# Reading the interface between a minibinder and an integrase

The target was an integrase from the Bacteroidota/Chlorobiota group, possibly a single domain of the protein. Its binding site combined a helical surface with neighboring loops rich in lysine and arginine. The starting binder, 77 residues long, presented a four-stranded sheet and a helix to this site.

Target sequence: MSSLYKKRDIYYYQGKDEDGNRIQRSLRTEDGAEAEAKKEKLDERFSTDTPSTLTKLVEDYLEHRRRQVKRDELSKRTVGTDGYILPMFLDWVGTEYGTVFSDELDEIDLSAFKESRLAEGVSPTTVGTNLRHIQSFFSHLRRNGVIEKNLFRHLEIPQPRSRKVVPNEQEFQALKDWLDEQIEQADEPNWVHLLMKLACHTGMRLGEIAILKWERGPEDFGTGHARNYVYLDTQEKNLTVKFKRKLRRIPVGHVWGVFKEMMKRREPTDTYVFTSPKTGSHYTVSVLCRRWKEEVKEVDALSRPYTSHSIRHGVVTHLLRQGVPVYKVGKIVGHSLEKITERYSHFIPDDLEDAMDLLG

Starting binder: MLKDFEEVLDLKDGDDELVVYIFVEDGNLYVYFEDNDDDYYFYIEEPSEADFKELKNMLKHIAKVYNEDESIVDAFF

Here is the predicted structure of the unmutated complex.
Amino acid sequence: MSSLYKKRDIYYYQGKDEDGNRIQRSLRTEDGAEAEAKKEKLDERFSTDTPSTLTKLVEDYLEHRRRQVKRDELSKRTVGTDGYILPMFLDWVGTEYGTVFSDELDEIDLSAFKESRLAEGVSPTTVGTNLRHIQSFFSHLRRNGVIEKNLFRHLEIPQPRSRKVVPNEQEFQALKDWLDEQIEQADEPNWVHLLMKLACHTGMRLGEIAILKWERGPEDFGTGHARNYVYLDTQEKNLTVKFKRKLRRIPVGHVWGVFKEMMKRREPTDTYVFTSPKTGSHYTVSVLCRRWKEEVKEVDALSRPYTSHSIRHGVVTHLLRQGVPVYKVGKIVGHSLEKITERYSHFIPDDLEDAMDLLG
Amino acid sequence: MLKDFEEVLDLKDGDDELVVYIFVEDGNLYVYFEDNDDDYYFYIEEPSEADFKELKNMLKHIAKVYNEDESIVDAFF
């Protein structure tokens, strides 16, 4: 049931596995006798036991990852990225090798994949992302005993460049001063300026501010694990924030003027502190981002029109520079201690001598 | 020569939300993914057309997982 055929003077194998699936691969020889010997060995191998294909292994892995998302063990973003990268890698392997089986995976030249991507014009950062997702797949195979070797052992994976766009202290202060001026000058301050001031003084995400309610709603009791909510406590002057499955409380006494101004224009039916008069509901993040961009461009002291996300980074770095303990910064902005330490370590004061002085 | 731009992609599926900030400044591409506490940030100096094509295709696959129409990604490029 198998045959040899030639393509550009190279012999190819064509056959079927025990399930009837077509197998095609280069024998990498122009010699007919060598090709016949290789064909005989493949025929013998497939007559007794057929290993899984790389295609099947990728399909099984993607299904496994989708199940991890359903169990809240993995983000949808990661699965979506896997769903682009792994099929692209599989197509490359198919072009270079034909059908590859689980016991032949170590024959794949990952350095050649890396070089082919660079030759297509993608940046080292992009290739690094490709390779890390492929590495996760092969690590999964190794943990499950499908392969023994670490195929990435000698492969240099380009490190991701991660830079946070962060206003310096002068720029951050200038933005806050500009907002105060705009609010003070106006008979009825612009709600966008009030929203921006809240963001600058809390580090809240625009998505959190968008859904900020005047009061705890009935949906905010005993709701599902993924449900986001934000509400004000006027007696304690704090916000309760449940976002991305994390609960925190943010004191807002230092920025209470924002709420006093919004209270003046509150309608009895308004659920949200920032309610759209057009819809009667909260604004979308997209609308808030657009409005943010329009206003921040008017701040001459800024070197760039910083996004709300960049300002959130600015709040984190400001608090760290002022000596606020890392765990408190994390509680304010909703980051773990590990994440703050990992991502902002160079902003954390190295004050061992000061600490030792406290023992003197 | 790349023109400065800034776009925000907001993907929602029930209570799950991903916000992607995509902007170009001085010829550099910045991409911020905001989902849960696993924020992912990178930038690409002097991005090629291939880098933009890859980002666009990747975002389309992500949009599918959020049960969003892939065409919303086309509006940003």

All structures and binding outcomes here were predicted from modeled complexes, not measured. Each trial was compared with the reference, the best design up to that point. Among the residues discussed, those numbered 66 or lower belong to the binder and the rest to the target.

## Trial 1: E25K+F42Y+E54D

Predicted binding after E25K+F42Y+E54D was essentially unchanged. On strand 2, K25 gave up the glutamate's salt bridge to target R304, while Y42 on strand 4 still rested against T125. In the helix, the shorter D54 kept the salt bridge to R117 and the packing against Y84 and T126, exchanging a hydrogen bond to N130 for one to Y84. Either acid seemed to suit this position. The starting design remained the reference.

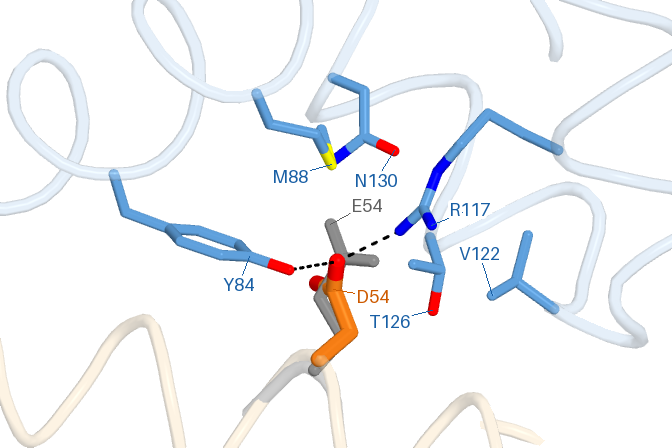
E54D is shown near target Y84, R117, T126 and N130, with the old side chain gray, the new one orange and target residues blue. The close-ups each come from a single predicted structure, whose polar contacts are dashed; some don't hold up in repeat predictions, and the text doesn't count them.

## Trial 2: N36Y+Y40D+Y66W

With N36Y+Y40D+Y66W in place, the modeled binder appeared to match the reference. Loop residue 36 switched its contact from target K244 to S75. On strand 4, D40 replaced a hydrogen bond to T129 with salt bridges to R77 and R343, without a net benefit. In the helix, W66 preserved aromatic packing against K76 and also reached R77. None of these mutations was kept.

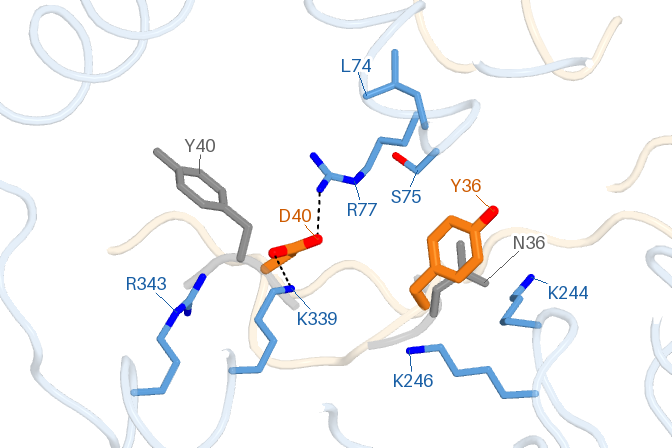
N36Y and Y40D are shown with target S75, R77, K244 and R343.

## Trial 3: E34D+I44Y

Grafting E34D+I44Y onto the reference left its predicted grip about the same. Shortening the acid on strand 3 moved its salt bridge from target R205 to K244, suggesting that this basic region offered alternative partners. On strand 4, Y44 lay against T125 as isoleucine had. The reference was retained.

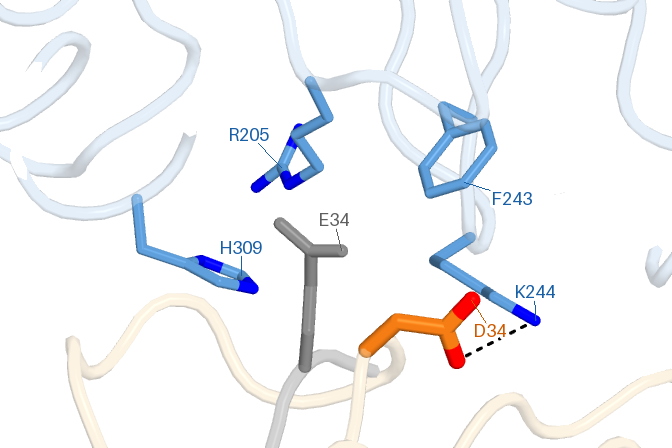
E34D is shown among target R205, F243, K244 and H309.

## Trial 4: E17R+F23D+E34D

Computed binding after E17R+F23D+E34D was comparable to that of the reference. On strand 2, position 17 lost its backbone hydrogen bond to target K244, and position 23 lost its packing against V165. This time D34 stayed paired with R205. The lost contacts were apparently dispensable, or were offset by a new salt bridge between binder E6 and K293. Nothing was carried forward.

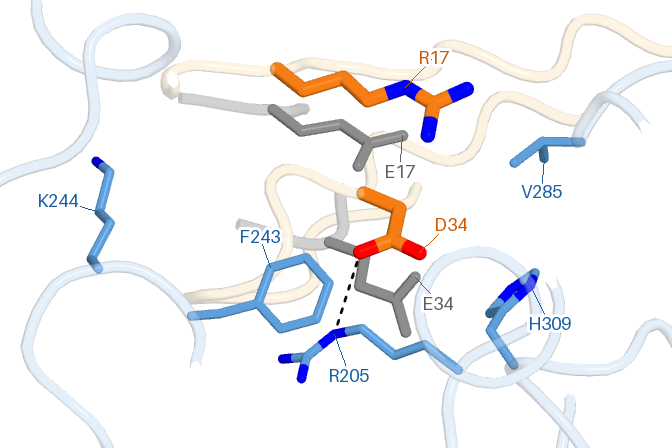
E34D and E17R are shown with target R205, K244 and V285.

## Trial 5: D37L+D39A+Y41D

Carrying D37L+D39A+Y41D, the binder was predicted to perform much like the reference, which was retained. Loop residue D37 had formed a salt bridge to target K246 and a backbone hydrogen bond to K339; leucine instead settled against L74, S75 and K244. On strand 4, A39 lost a backbone hydrogen bond to R343, and D41 only grazed K164, where tyrosine had packed. The new packing may have balanced these losses.

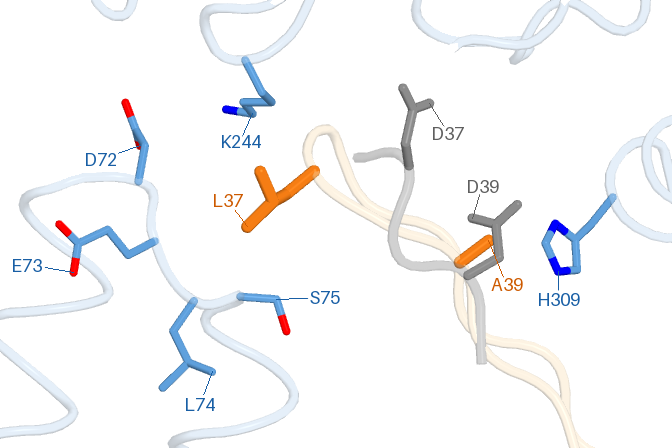
D37L and D39A are shown near target L74, S75, K244 and H309, with the old binder superimposed on the new pose.

## Trial 6: F23L+D39E

Introducing F23L+D39E made no clear difference to the predicted grip. L23 lost the phenylalanine's contact with target V165, which again appeared expendable. The longer E39 kept the backbone hydrogen bond to R343 and added a salt bridge to R205, yet the pair brought no advantage and was set aside.

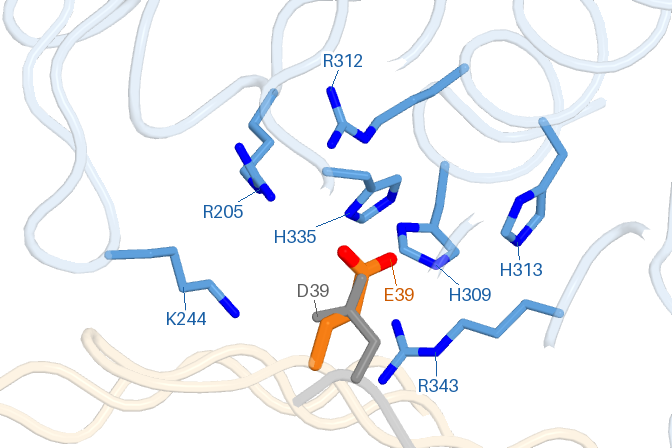
D39E is shown with target R205, K244, H309 and R343.

## Trial 7: E54G+Y66I

Predicted binding after E54G+Y66I was greatly reduced, and both mutations were discarded. Glycine removed the interactions with target R117, T126 and N130 and scarcely reached Y84; it also tends to destabilize helices. I66 still touched K76, but without an aromatic ring to lie along the lysine. Either change could have caused the decline.

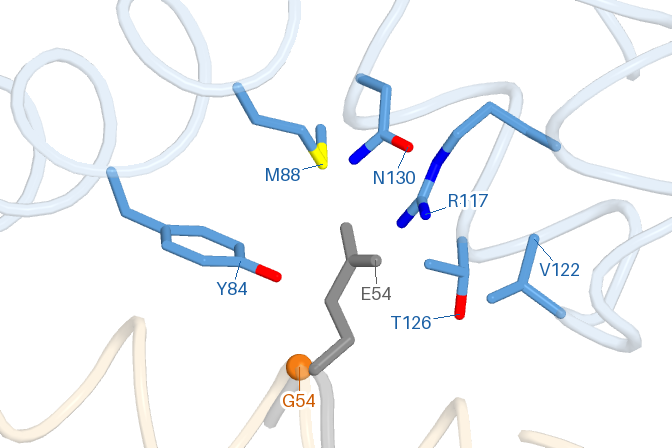
E54G is shown with target Y84, R117, T126 and N130.

## Trial 8: L18K+E25D

With L18K+E25D in place, the binder was predicted to underperform the reference. On strand 2, L18 had packed against target R77, whereas lysine brought a positive charge close to K244. D25 preserved the salt bridge to R304. Lost packing and repulsion at position 18 therefore offered the likelier explanation, although that mutation was not tested alone. Neither was kept.

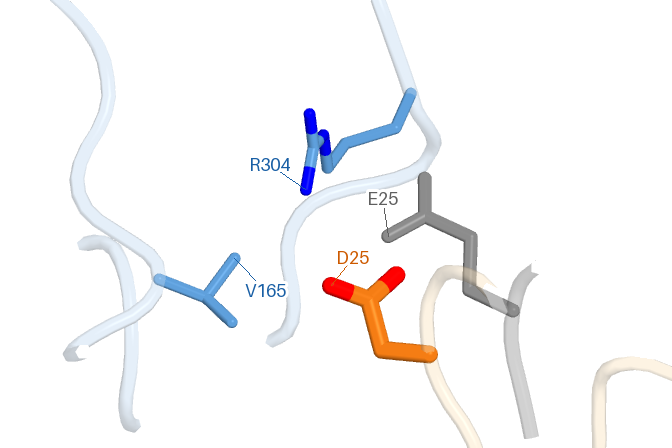
E25D is shown beside target V165 and R304.

## Trial 9: D16E+D35Q+Y66E

Grafting D16E+D35Q+Y66E onto the reference greatly loosened its predicted grip. On strand 2, the acid at position 16 left target K76 for K244, and the neutral Q35 in the loop lost the salt bridge to R77. E66 still touched K76, but binder L18 no longer packed against R77. Together, these changes probably weakened the hold on K76 and R77. The reference stood.

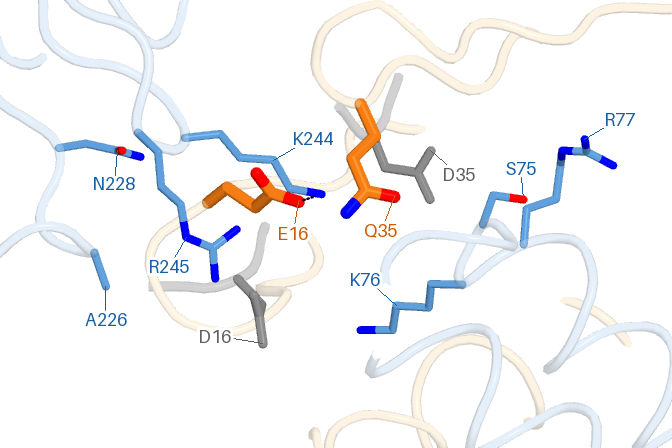
D16E and D35Q are shown with target K76, R77 and K244.

## Trial 10: V8A+E25P+D39Y

Computed binding after V8A+E25P+D39Y was reduced, so the set was dropped. A8 on strand 1 still contacted target C289, and Y39 packed against R343 in place of the backbone hydrogen bond. P25 lost the salt bridge to R304, but that loss had been tolerated in trial 1. The contacts gave no clear explanation; proline, which lacks a backbone amide hydrogen, may have disturbed strand 2.

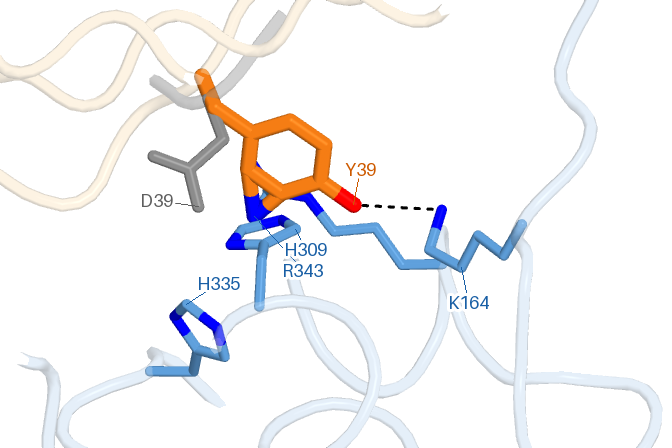
D39Y is shown with target K164, H309, H335 and R343.

## Trial 11: D16Y+E54L+H61Q

Bearing D16Y+E54L+H61Q, the binder was predicted to fall far short of the reference and was not retained. Its placement on the target was too uncertain for new contacts to be interpreted. The mutations removed the acids that had paired with target K76 and R117, along with the helix histidine that had lain against G83 and Y84. Their separate effects could not be resolved.

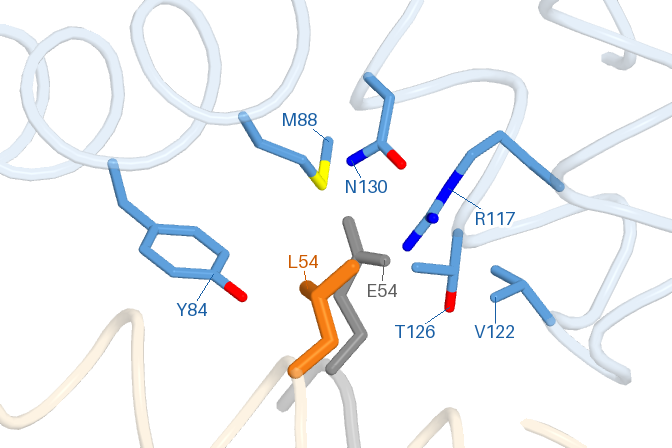
E54L is shown with target Y84, R117, T126 and N130.

## Trial 12: D37F+E54D

Adding D37F+E54D improved the predicted grip, and this design became the reference. F37 gave up the aspartate's contacts with target K246 and K339 and spread across D72, E73, L74, S75 and R245. Its binder neighbors D35 and N36 gained hydrogen bonds to K244 and A226, respectively. D54 behaved as in trial 1, where it had accompanied no gain. This pointed toward F37, whose ring may have covered the patch better than leucine had, though neither mutation was isolated.

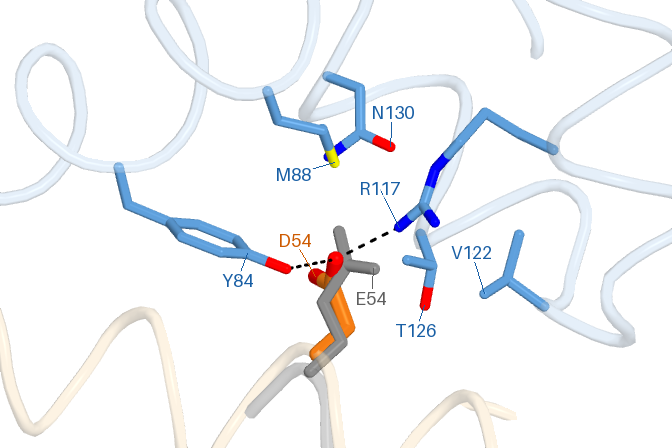
E54D is shown with target Y84, R117, T126 and N130.

## Trial 13: D10E+Y32T+Y40A

Predicted binding after D10E+Y32T+Y40A was improved, and all three mutations joined the reference. On strand 1, D10 had only brushed target T284 and V285. The longer glutamate packed against both and hydrogen-bonded to the backbone of V285 and S286. T32 on strand 3 maintained contact with H309, while A40 replaced a tyrosine that made little contact in the reference. The added reach of E10 was a plausible, but unproven, source of the gain.

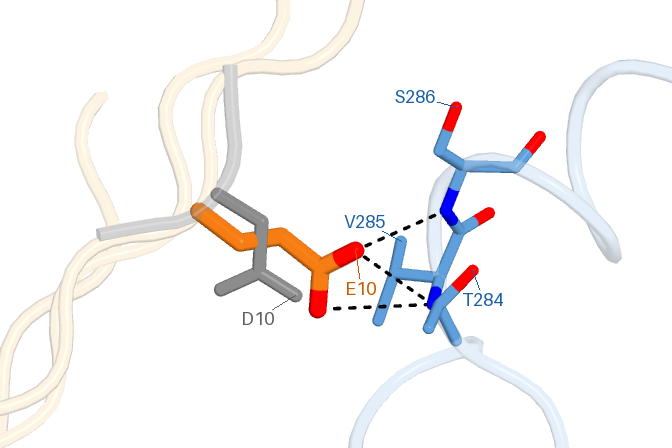
D10E is shown beside target T284, V285 and S286.

## Trial 14: L18F+A40V+Y66E

With L18F+A40V+Y66E in place, the modeled binder fell far below the reference, and its pose shifted. F18 still packed against target R77, V40 made only slight contact with R343, and E66 touched K76 and gained a salt bridge to R77. These contacts did not explain the decline. As in trials 7 and 9, however, it coincided with loss of the aromatic ring at position 66. The mutations were discarded.

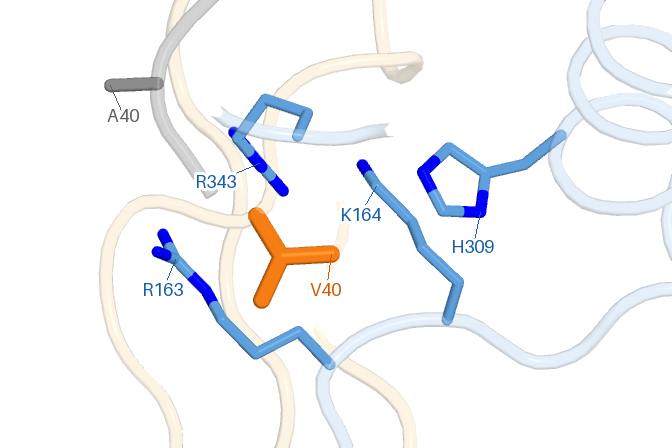
A40V is shown with target R163, K164, H309 and R343, with the old binder superimposed on the new pose.

## The final design

The best design came from trial 13 and differed from the start by D10E+Y32T+D37F+Y40A+E54D. It was predicted to bind better than the starting binder, with a confidently modeled interface.

Final binder: MLKDFEEVLELKDGDDELVVYIFVEDGNLYVTFEDNFDDAYFYIEEPSEADFKDLKNMLKHIAKVYNEDESIVDAFF

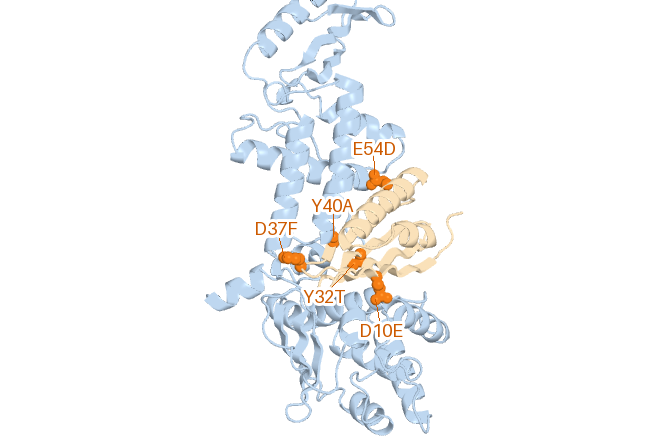
The whole final complex is shown with the target pale blue, the binder pale orange and the side chains that differ from the start as orange spheres.

## What this target wants from a binder

The predictions favored acids placed against particular basic residues of the target: D16 at K76, D35 at R77, and aspartate or glutamate at position 54 facing R117. They also favored leucine at 18 against R77, an aromatic ring at 66 against K76, phenylalanine at 37 across the D72–S75 patch, and glutamate at 10 reaching the backbone of V285 and S286. Binder D51, M58, H61 and I62 supplied further helix contacts, although their individual importance was not established.

Changes at positions 23, 34 and 44 were tolerated, and extra salt bridges did not reliably help. The predictions argued against removing the acid at 54 or the ring at 66, disturbing D16 and D35, placing lysine at 18, or putting proline in strand 2. Because every trial combined mutations, these preferences remained inferences about individual positions.